Minibinder design against nucleoid-associated protein DDZ11_07080

The target was the Lentisphaerota nucleoid-associated protein DDZ11_07080, or possibly one domain of it, and the binder was a helical miniprotein of 64 residues.

Target sequence: MSMFGSLGEMANLMKNFGQIQNNMKKMQQELASVEVRGTSYSNIAEVVMSGDMIVKSVKIDPAALAVQNRELVENAVKEAIASALQQVKMEGAKRLSDATGGLNIPGLTPGA

Starting binder: SPREEAARAFVREAEARLEFLLRNGKITREQFEALREIVRAAARYADDIETAERLLDRLLEELQ

This is the structural model for those sequences.
Amino acid sequence: MSMFGSLGEMANLMKNFGQIQNNMKKMQQELASVEVRGTSYSNIAEVVMSGDMIVKSVKIDPAALAVQNRELVENAVKEAIASALQQVKMEGAKRLSDATGGLNIPGLTPGA
Amino acid sequence: SPREEAARAFVREAEARLEFLLRNGKITREQFEALREIVRAAARYADDIETAERLLDRLLEELQ
């Protein structure tokens, strides 16, 4: 059976499903405590989001409100949310890969 | 949104597949619980659903 590309990783994974289960629980607890800060271009808006994708706060630069440009503010908030979501997905994907024994599946680990 | 619906469909279908394997003795309870958590996390954090499907398929292949 030479189909196992990394013999140690495969044997370790098969041997350690109880450990993977514990790793997954730990990962989820850690992600709930991780916070990321997404910002818009020009820092008009800031969104803080937890690793389990709960928005914790939204802040808008008062100067941006003073110019009475609703579209400017709405786009800034959208950008800040997108930035925060991208960071959370990257953080979660890395931890998921680590928790499952480091399987290198394209699209799960950045740069892998 | 179509992405959110695809993610929910993936989880529903993957969990049904895992329940079938458990009922038929192909995986243990411990393996089922771990795989179910992996499915849910993959739906949230993988780049796309195809990637989440590949992760699940690879893990099930390791259990052969």
């Amino acid at each position: 059976m030479s189909m196992f590309g990394s013999l140690g990783e495969m044997a370790n994974l098969m041997k350690n499903f109880g450990q993977i289960q514990n790793n997954m629980k730990k990962m989820q607890q850690e992600l709930a405590s991780v916070e990321v800060r997404g910002t818009s271009y020009s820092n008009i808006a800031e969104v803080v989001m937890s690793g389990d994708m709960i928005v914790k706060s939204v802040k808008i630069d008062p100067a941006a409100l003073a110019v009475q440009n609703r579209e400017l503010v709405e786009n800034a908030v959208k950008e800040a949310i997108a930035s925060a979501l991208q960071q959370v997905k990257m953080e979660g994907a890395k931890r998921l890969s680590d928790a499952t024994g480091g399987l290198n599946i394209p699209g799960l680990t950045p740069g892998a | 949104s179509p992405r959110e619906e695809a993610a929910r469909a993936f989880v529903r279908e993957a969990e049904a597949r895992l329940e079938f394997l458990l009922r038929n003795g192909k995986i243990t309870r411990e393996q089922f619980e771990a795989l179910r958590e992996i499915v849910r996390a993959a739906a949230r954090y993988a780049d796309d659903i195809e990637t989440a499907e590949r992760l699940l398929d690879r893990l099930l292949e390791e259990l052969q």

The site was largely hydrophobic. It comprised the target's methionine-rich helical face from Met10 to Leu31, a loop at Gly51 to Met53, another helical stretch from Val88 to Thr100, and the following loop out to Pro110. The starting binder met it mainly with its second and third helices. Every structure and effect reported here was computed by a predictive model, not measured.

The first variant was E33M+A46L. Binder Glu33 had hydrogen-bonded to target Gln21, while Ala46, in a binder loop, only grazed target Lys89, Gly107 and Leu108. Relative to the starting design, the first incumbent, predicted affinity was sharply lowered. No reliable pose emerged, so a lost hydrogen bond and a crowded loop both remained conjectures.

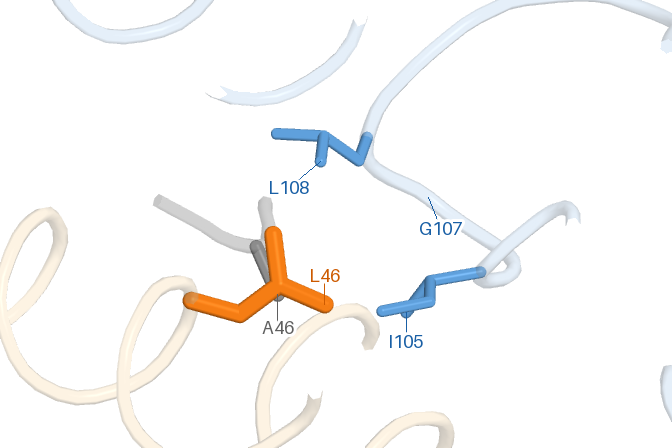
A46L near target Ile105, Gly107 and Leu108, with the old side chain gray, the new one orange and target residues blue. Each close-up shows one of several predicted models, with close polar atoms joined by dashes; some don't hold up in repeat predictions, and the text doesn't count them.

In E30Q+Y45L+L63P, binder Glu30 had lacked a steady partner. Binder Tyr45 had rested on target Leu31, Met53 and Gly92 and hydrogen-bonded to the Gly51 backbone, and binder Leu63 had touched target Met14 and Phe17. The variant showed greatly reduced binding in the prediction and could not be placed with confidence. Losing the tyrosine or disrupting the helix end with proline could each have contributed.

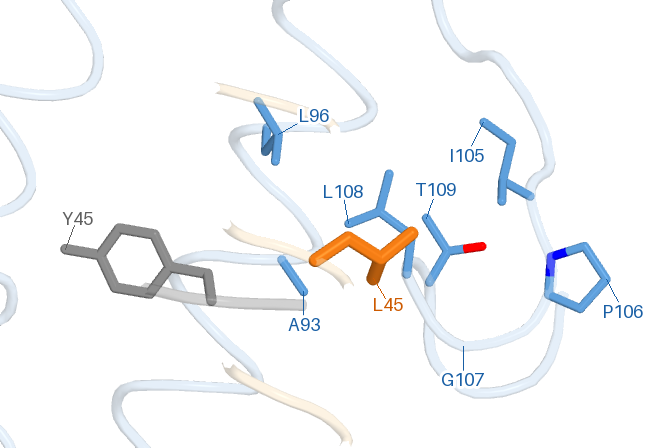
Y45L laid onto the earlier pose, with target Ala93, Leu96 and Ile105 to Thr109.

E37R+Y45F+R58N removed the hydroxyl of that tyrosine. It also replaced binder Glu37, which lay on target Met24 and hydrogen-bonded to Gln28, and binder Arg58, which brushed target Met10 and Leu103. As modelled, these swaps appeared to compromise binding severely, leaving no dependable pose. The hydroxyl may have mattered, but so may the charge reversal.

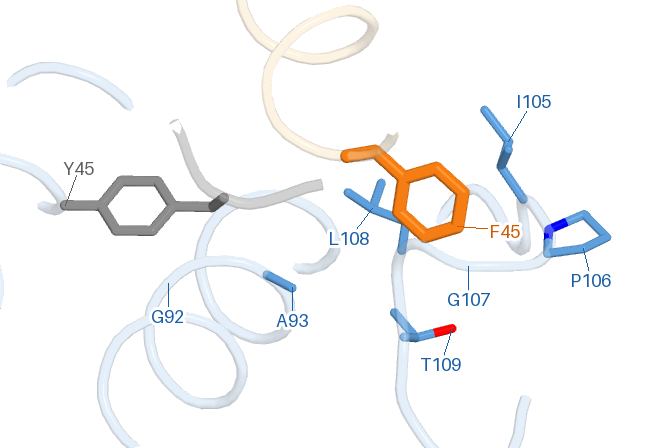
Y45F laid onto the earlier pose, with target Gly92, Ala93 and Ile105 to Thr109.

E33R+A41S+R54W changed binder Glu33 again, along with Ala41, which sat against target Leu96, and binder Arg54, which hydrogen-bonded to the backbone of target Pro106. According to the prediction, the variant bound far worse than the incumbent. Its placement was uncertain, though it plausibly gave up hydrogen bonds while putting a hydroxyl against a nonpolar surface.

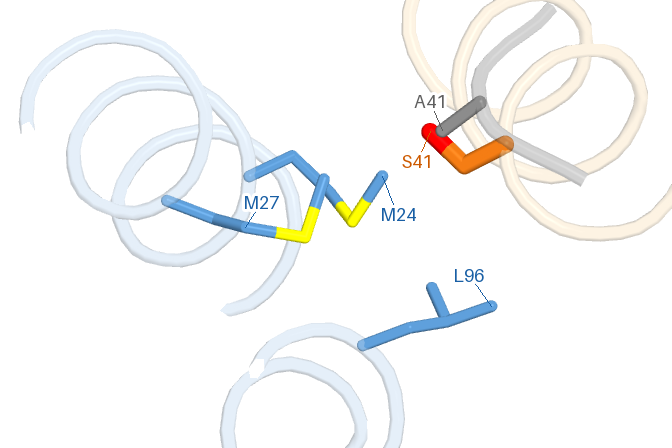
A41S with target Met24, Met27 and Leu96.

R58L+L59T+E62D fell on the binder's third helix. Beside the lightly engaged Arg58, Leu59 had contacted target Leu103, and binder Glu62 had lain against target Met10 and Met14. The binder bearing these swaps was predicted to stick less well than the incumbent. It adopted another pose, with its Thr59 on target Lys78 and no steady partner for the other new residues. Shorter side chains may have held the original patch too poorly.

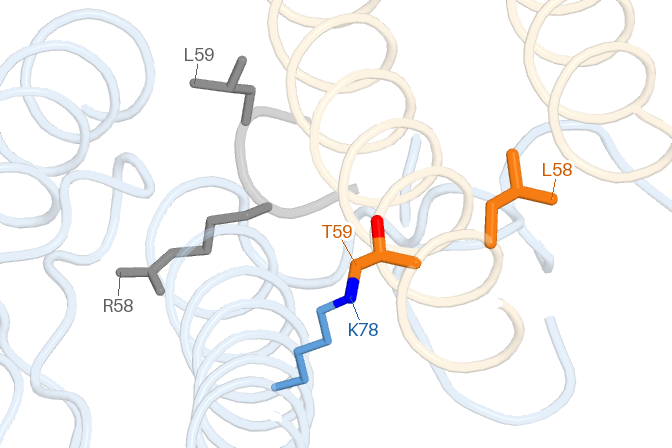
L59T and R58L with target Lys78, the old binder laid onto the new pose.

I38L+R44L replaced binder Ile38, seated on target Met24 and Thr100, and binder Arg44, hydrogen-bonded to the backbone of target Asp52. With this pair, computed affinity fell. Leu38 kept the old partners and added target Ile20, and binder Leu44 met target Met53, but binder Leu55 lost target Leu96. The new packing apparently did not repay that loss and the missing hydrogen bond.

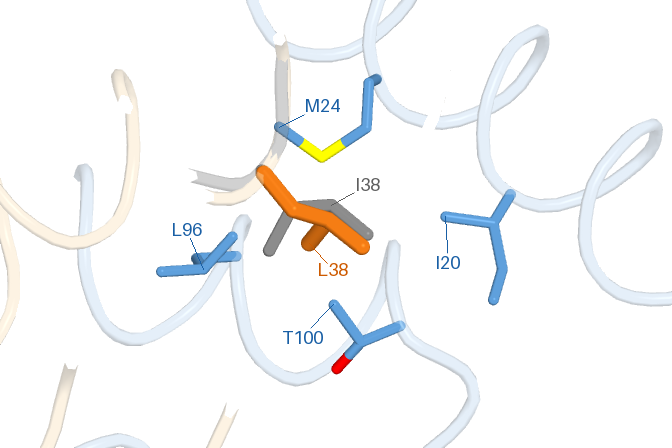
I38L among target Ile20, Met24, Leu96 and Thr100.

Next came E30N+L59V+L63N, at the binder's unengaged Glu30 and the leucines facing target Leu103, Met14 and Phe17. Relative to the incumbent, predicted affinity was lowered. The pose changed: binder Val59 lay on target Lys78, binder Asn63 skimmed target Glu71 and Lys78, and binder Asn30 just reached target Phe17. This again suggested that third-helix leucines helped locate the binder.

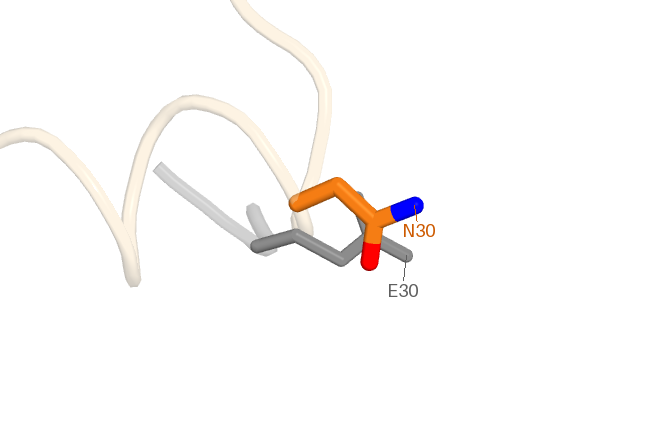
E30N, with the old binder laid onto the new pose.

A34S+L35F+L59V altered binder Ala34 and Leu35, both on target Phe17 and the alanine also on Gln21, as well as the leucine facing target Leu103. The variant showed much weaker predicted binding and had no trustworthy pose. Added polarity and bulk may have spoiled the fit around target Phe17, although the valine was also suspect.

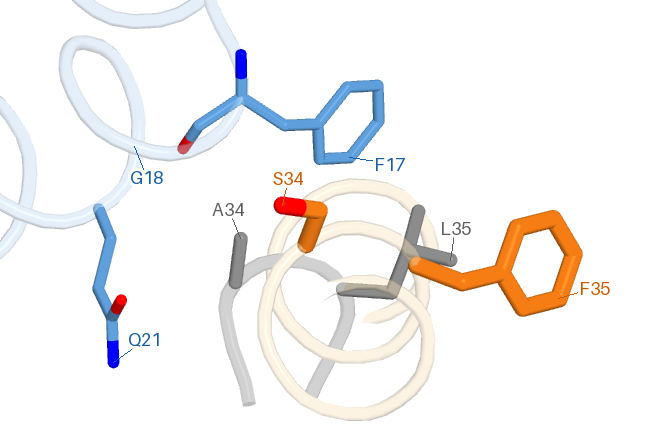
A34S and L35F laid onto the earlier pose, with target Phe17, Gly18 and Gln21.

R44I+T51V+L63A revisited binder Arg44 and Leu63 and changed Thr51, which had hydrogen-bonded to the target's Pro106 backbone and touched its Gly107 and Leu108. In the calculation the set appeared neutral, and the starting design stayed. Binder Ile44 met target Met53, the valine kept the threonine's packing, and the alanine retained target Phe17. Binder Tyr45 traded target Met53 for Val88, and binder Ala41 left target Leu96. Nonpolar contact seemed to offset the lost hydrogen bonds.

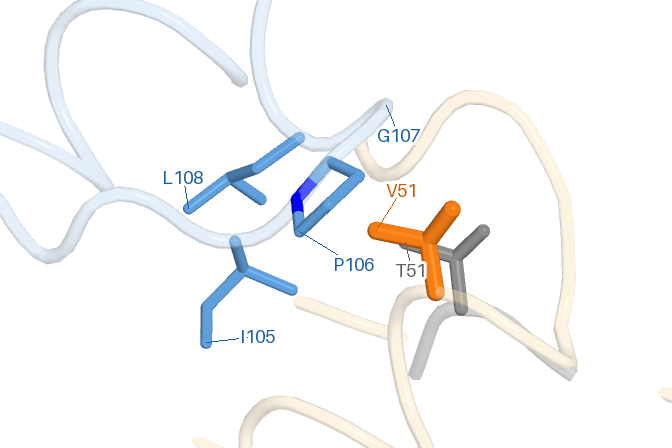
T51V beside target Ile105 to Leu108.

I38S+A41I+D47Y changed the binder residues facing target Met24, Thr100 and Leu96, plus binder Asp47, which lay against target Gly107 and shared a backbone hydrogen bond with it. The prediction had this variant binding far worse than the incumbent, with no settled placement. Serine may have stripped a hydrophobic contact, and either larger residue may have caused crowding.

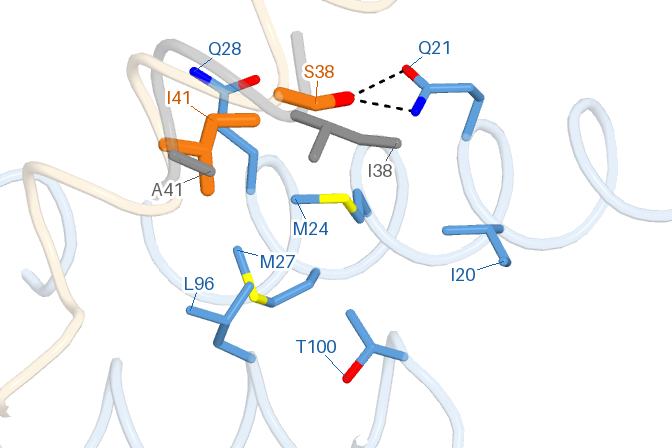
I38S and A41I with target residues including Ile20, Met24, Leu96 and Thr100.

In Q31F+E37Y+T51K, the outgoing residues had touched, respectively, the target's Phe17, its Met24 and Gln28, and its loop from Pro106 to Leu108. The binder bearing these swaps was expected to stick far less well than the incumbent. No credible pose showed why, though bulky rings or a charge beside the nonpolar loop were possible causes.

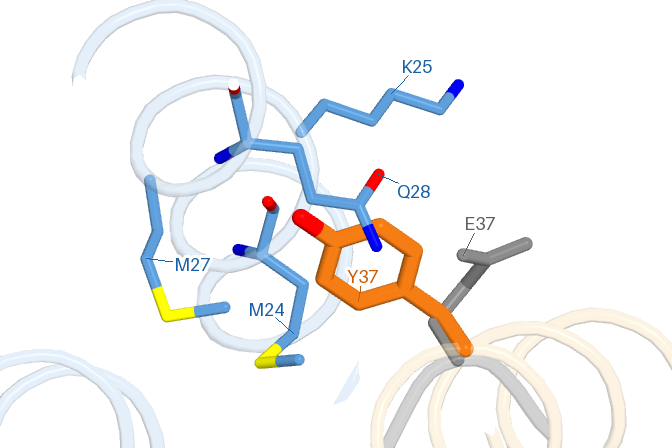
E37Y laid onto the earlier pose, with target Met24, Lys25, Met27 and Gln28.

E37M+T51V replaced the same binder glutamate and threonine, the hydrogen-bond partners of target Gln28 and Pro106. With this pair, computed affinity rose, and the variant became the incumbent. Binder Met37 lay along target Met24 and Lys25, binder Val51 stayed on target Gly107 and Leu108, and binder Ile38 gained target Ile20. The binder's Asp47 and Leu55 lost target Gly107 and Leu108, respectively. Flexible methionine and compact valine probably suited these greasy surfaces, but neither swap was tested alone.

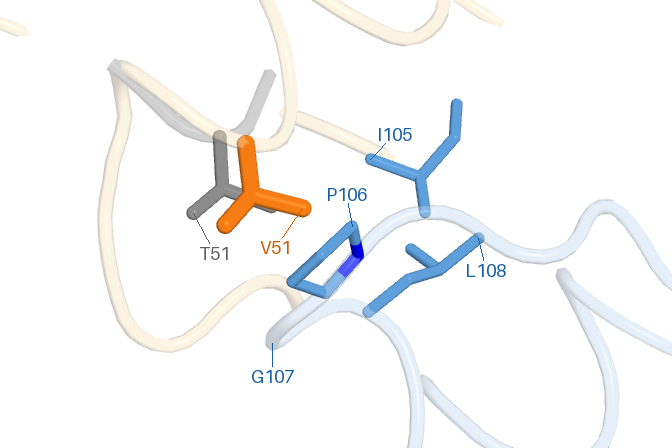
T51V with target Ile105, Pro106, Gly107 and Leu108.

L35Q+Y45H was made on that background. Binder Leu35 had covered target Phe17, and binder Tyr45 had touched target Leu31, Met53, Val88 and Gly92 while bonding to Gly51. Relative to the incumbent, predicted affinity dropped steeply, and no firm pose remained. Both swaps put more polar groups into hydrophobic contacts, a likely cost.

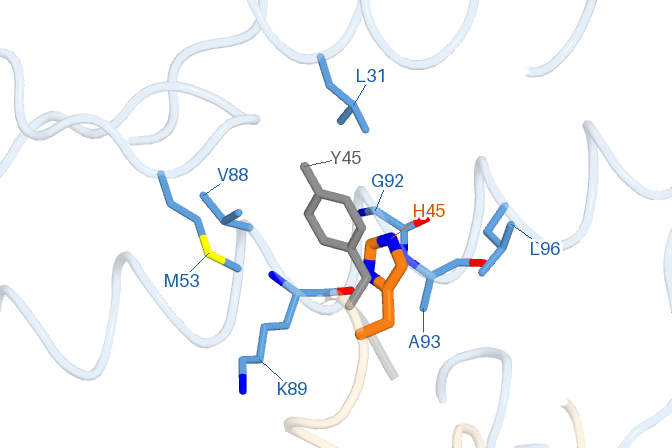
Y45H laid onto the earlier pose, with target residues including Leu31, Met53, Val88 and Gly92.

In R44I+E62K+L63A, the outgoing arginine now rested on target Met53, the glutamate on target Met10 and Met14, and the leucine on target Phe17. The variant showed improved predicted binding and was carried forward. The new residues kept target Met53, Met14 and Phe17, respectively. Binder Tyr45 exchanged target Met53 for Met27, and binder Ala41 lost target Leu96. These contacts did not clearly explain the gain. R44I and L63A had earlier belonged to a neutral set, but the changed background prevented crediting E62K.

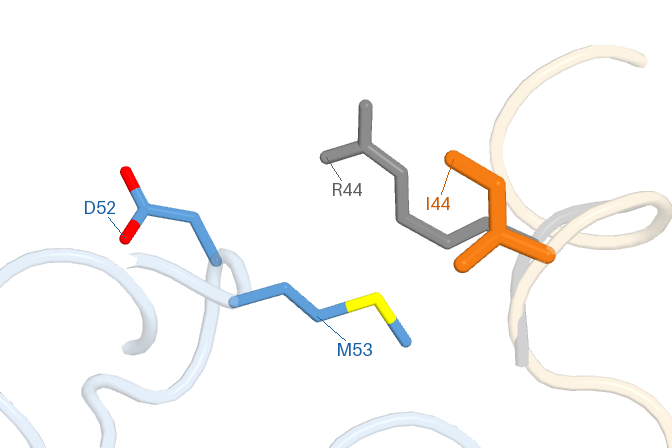
R44I beside target Asp52 and Met53.

R58G+L59V changed binder Arg58, in glancing contact with target Leu103, and binder Leu59, which pressed against it. As modelled, the pair appeared to compromise binding badly. Binder Gly58 had no steady partner and Val59 turned to target Phe17. Binder Ala41 regained target Leu96, while binder Tyr45 lost target Met27. Both new residues favor helices less than the old, so a weakened helix may have compounded the loss of contact with target Leu103.

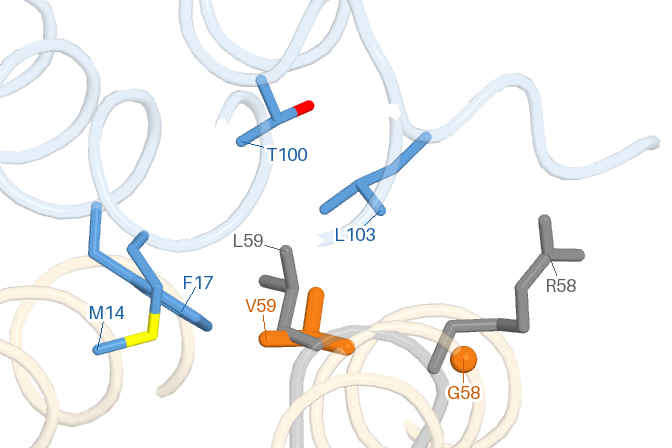
L59V and R58G with target Met14, Phe17, Thr100 and Leu103.

E30L+Q31M+I38V lay on the binder's second helix. Its Glu30 by now touched target Phe17 and Gly18, its Gln31 target Phe17, and its Ile38 target Ile20, Met24 and Thr100. According to the prediction, the variant bound better than the incumbent, which it replaced. Binder Leu30 covered target Met14 and Gly18, binder Met31 reached target Leu13 and Phe17, and binder Val38 kept target Met24 and Thr100. Binder Leu59 gained target Thr100 as binder Lys62 left target Met14. Wider nonpolar coverage of the target helix was the likely reason, though the swaps were not separated.

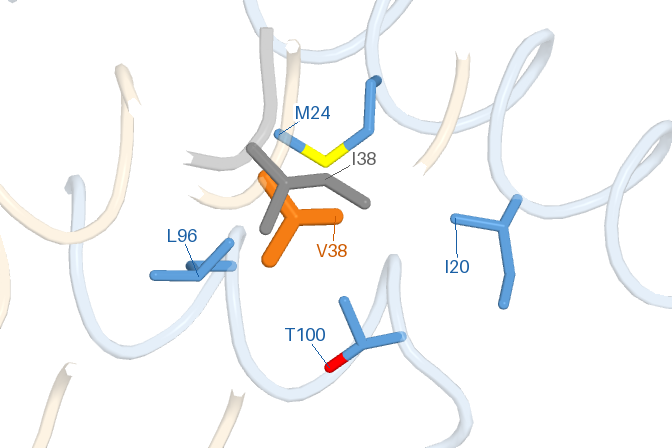
I38V among target Ile20, Met24, Leu96 and Thr100.

The best design overall carried E30L+Q31M+E37M+I38V+R44I+T51V+E62K+L63A. It was predicted to bind far better than the start, with a confidently modelled interface.

Final binder: SPREEAARAFVREAEARLEFLLRNGKITRLMFEALRMVVRAAAIYADDIEVAERLLDRLLEKAQ

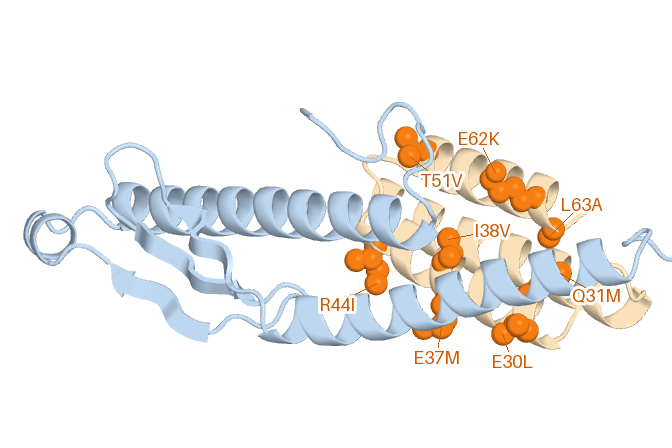
The final complex, with the target pale blue, the binder pale orange and side chains that differ from the start as orange spheres.

The predictions favored a broad nonpolar face on the binder's second helix: Leu30, Met31, a small Ala34 and Leu35 around target Met14 and Phe17, then binder Met37 and Val38 over target Met24, and binder Ile44 on target Met53. They also favored binder Tyr45, which could both pack among target Met27, Leu31, Val88 and Gly92 and hydrogen-bond to the Gly51 backbone. On the binder's third helix, aliphatic Val51, Leu55 and Leu59 covered target Leu108, Leu96 and Leu103, while binder Arg54 bonded to the target's Pro106 backbone.

Every variant that replaced binder Leu35, Ala41, Tyr45, Arg58 or Leu59 was predicted to be worse, as were those that changed Glu33 or put serine, glycine or proline into a contacting helix. The original hydrogen bonds from binder positions 37, 44 and 51 appeared dispensable when nonpolar side chains took over. Because swaps always came in groups, these preferences were firmer as a pattern than for any single residue.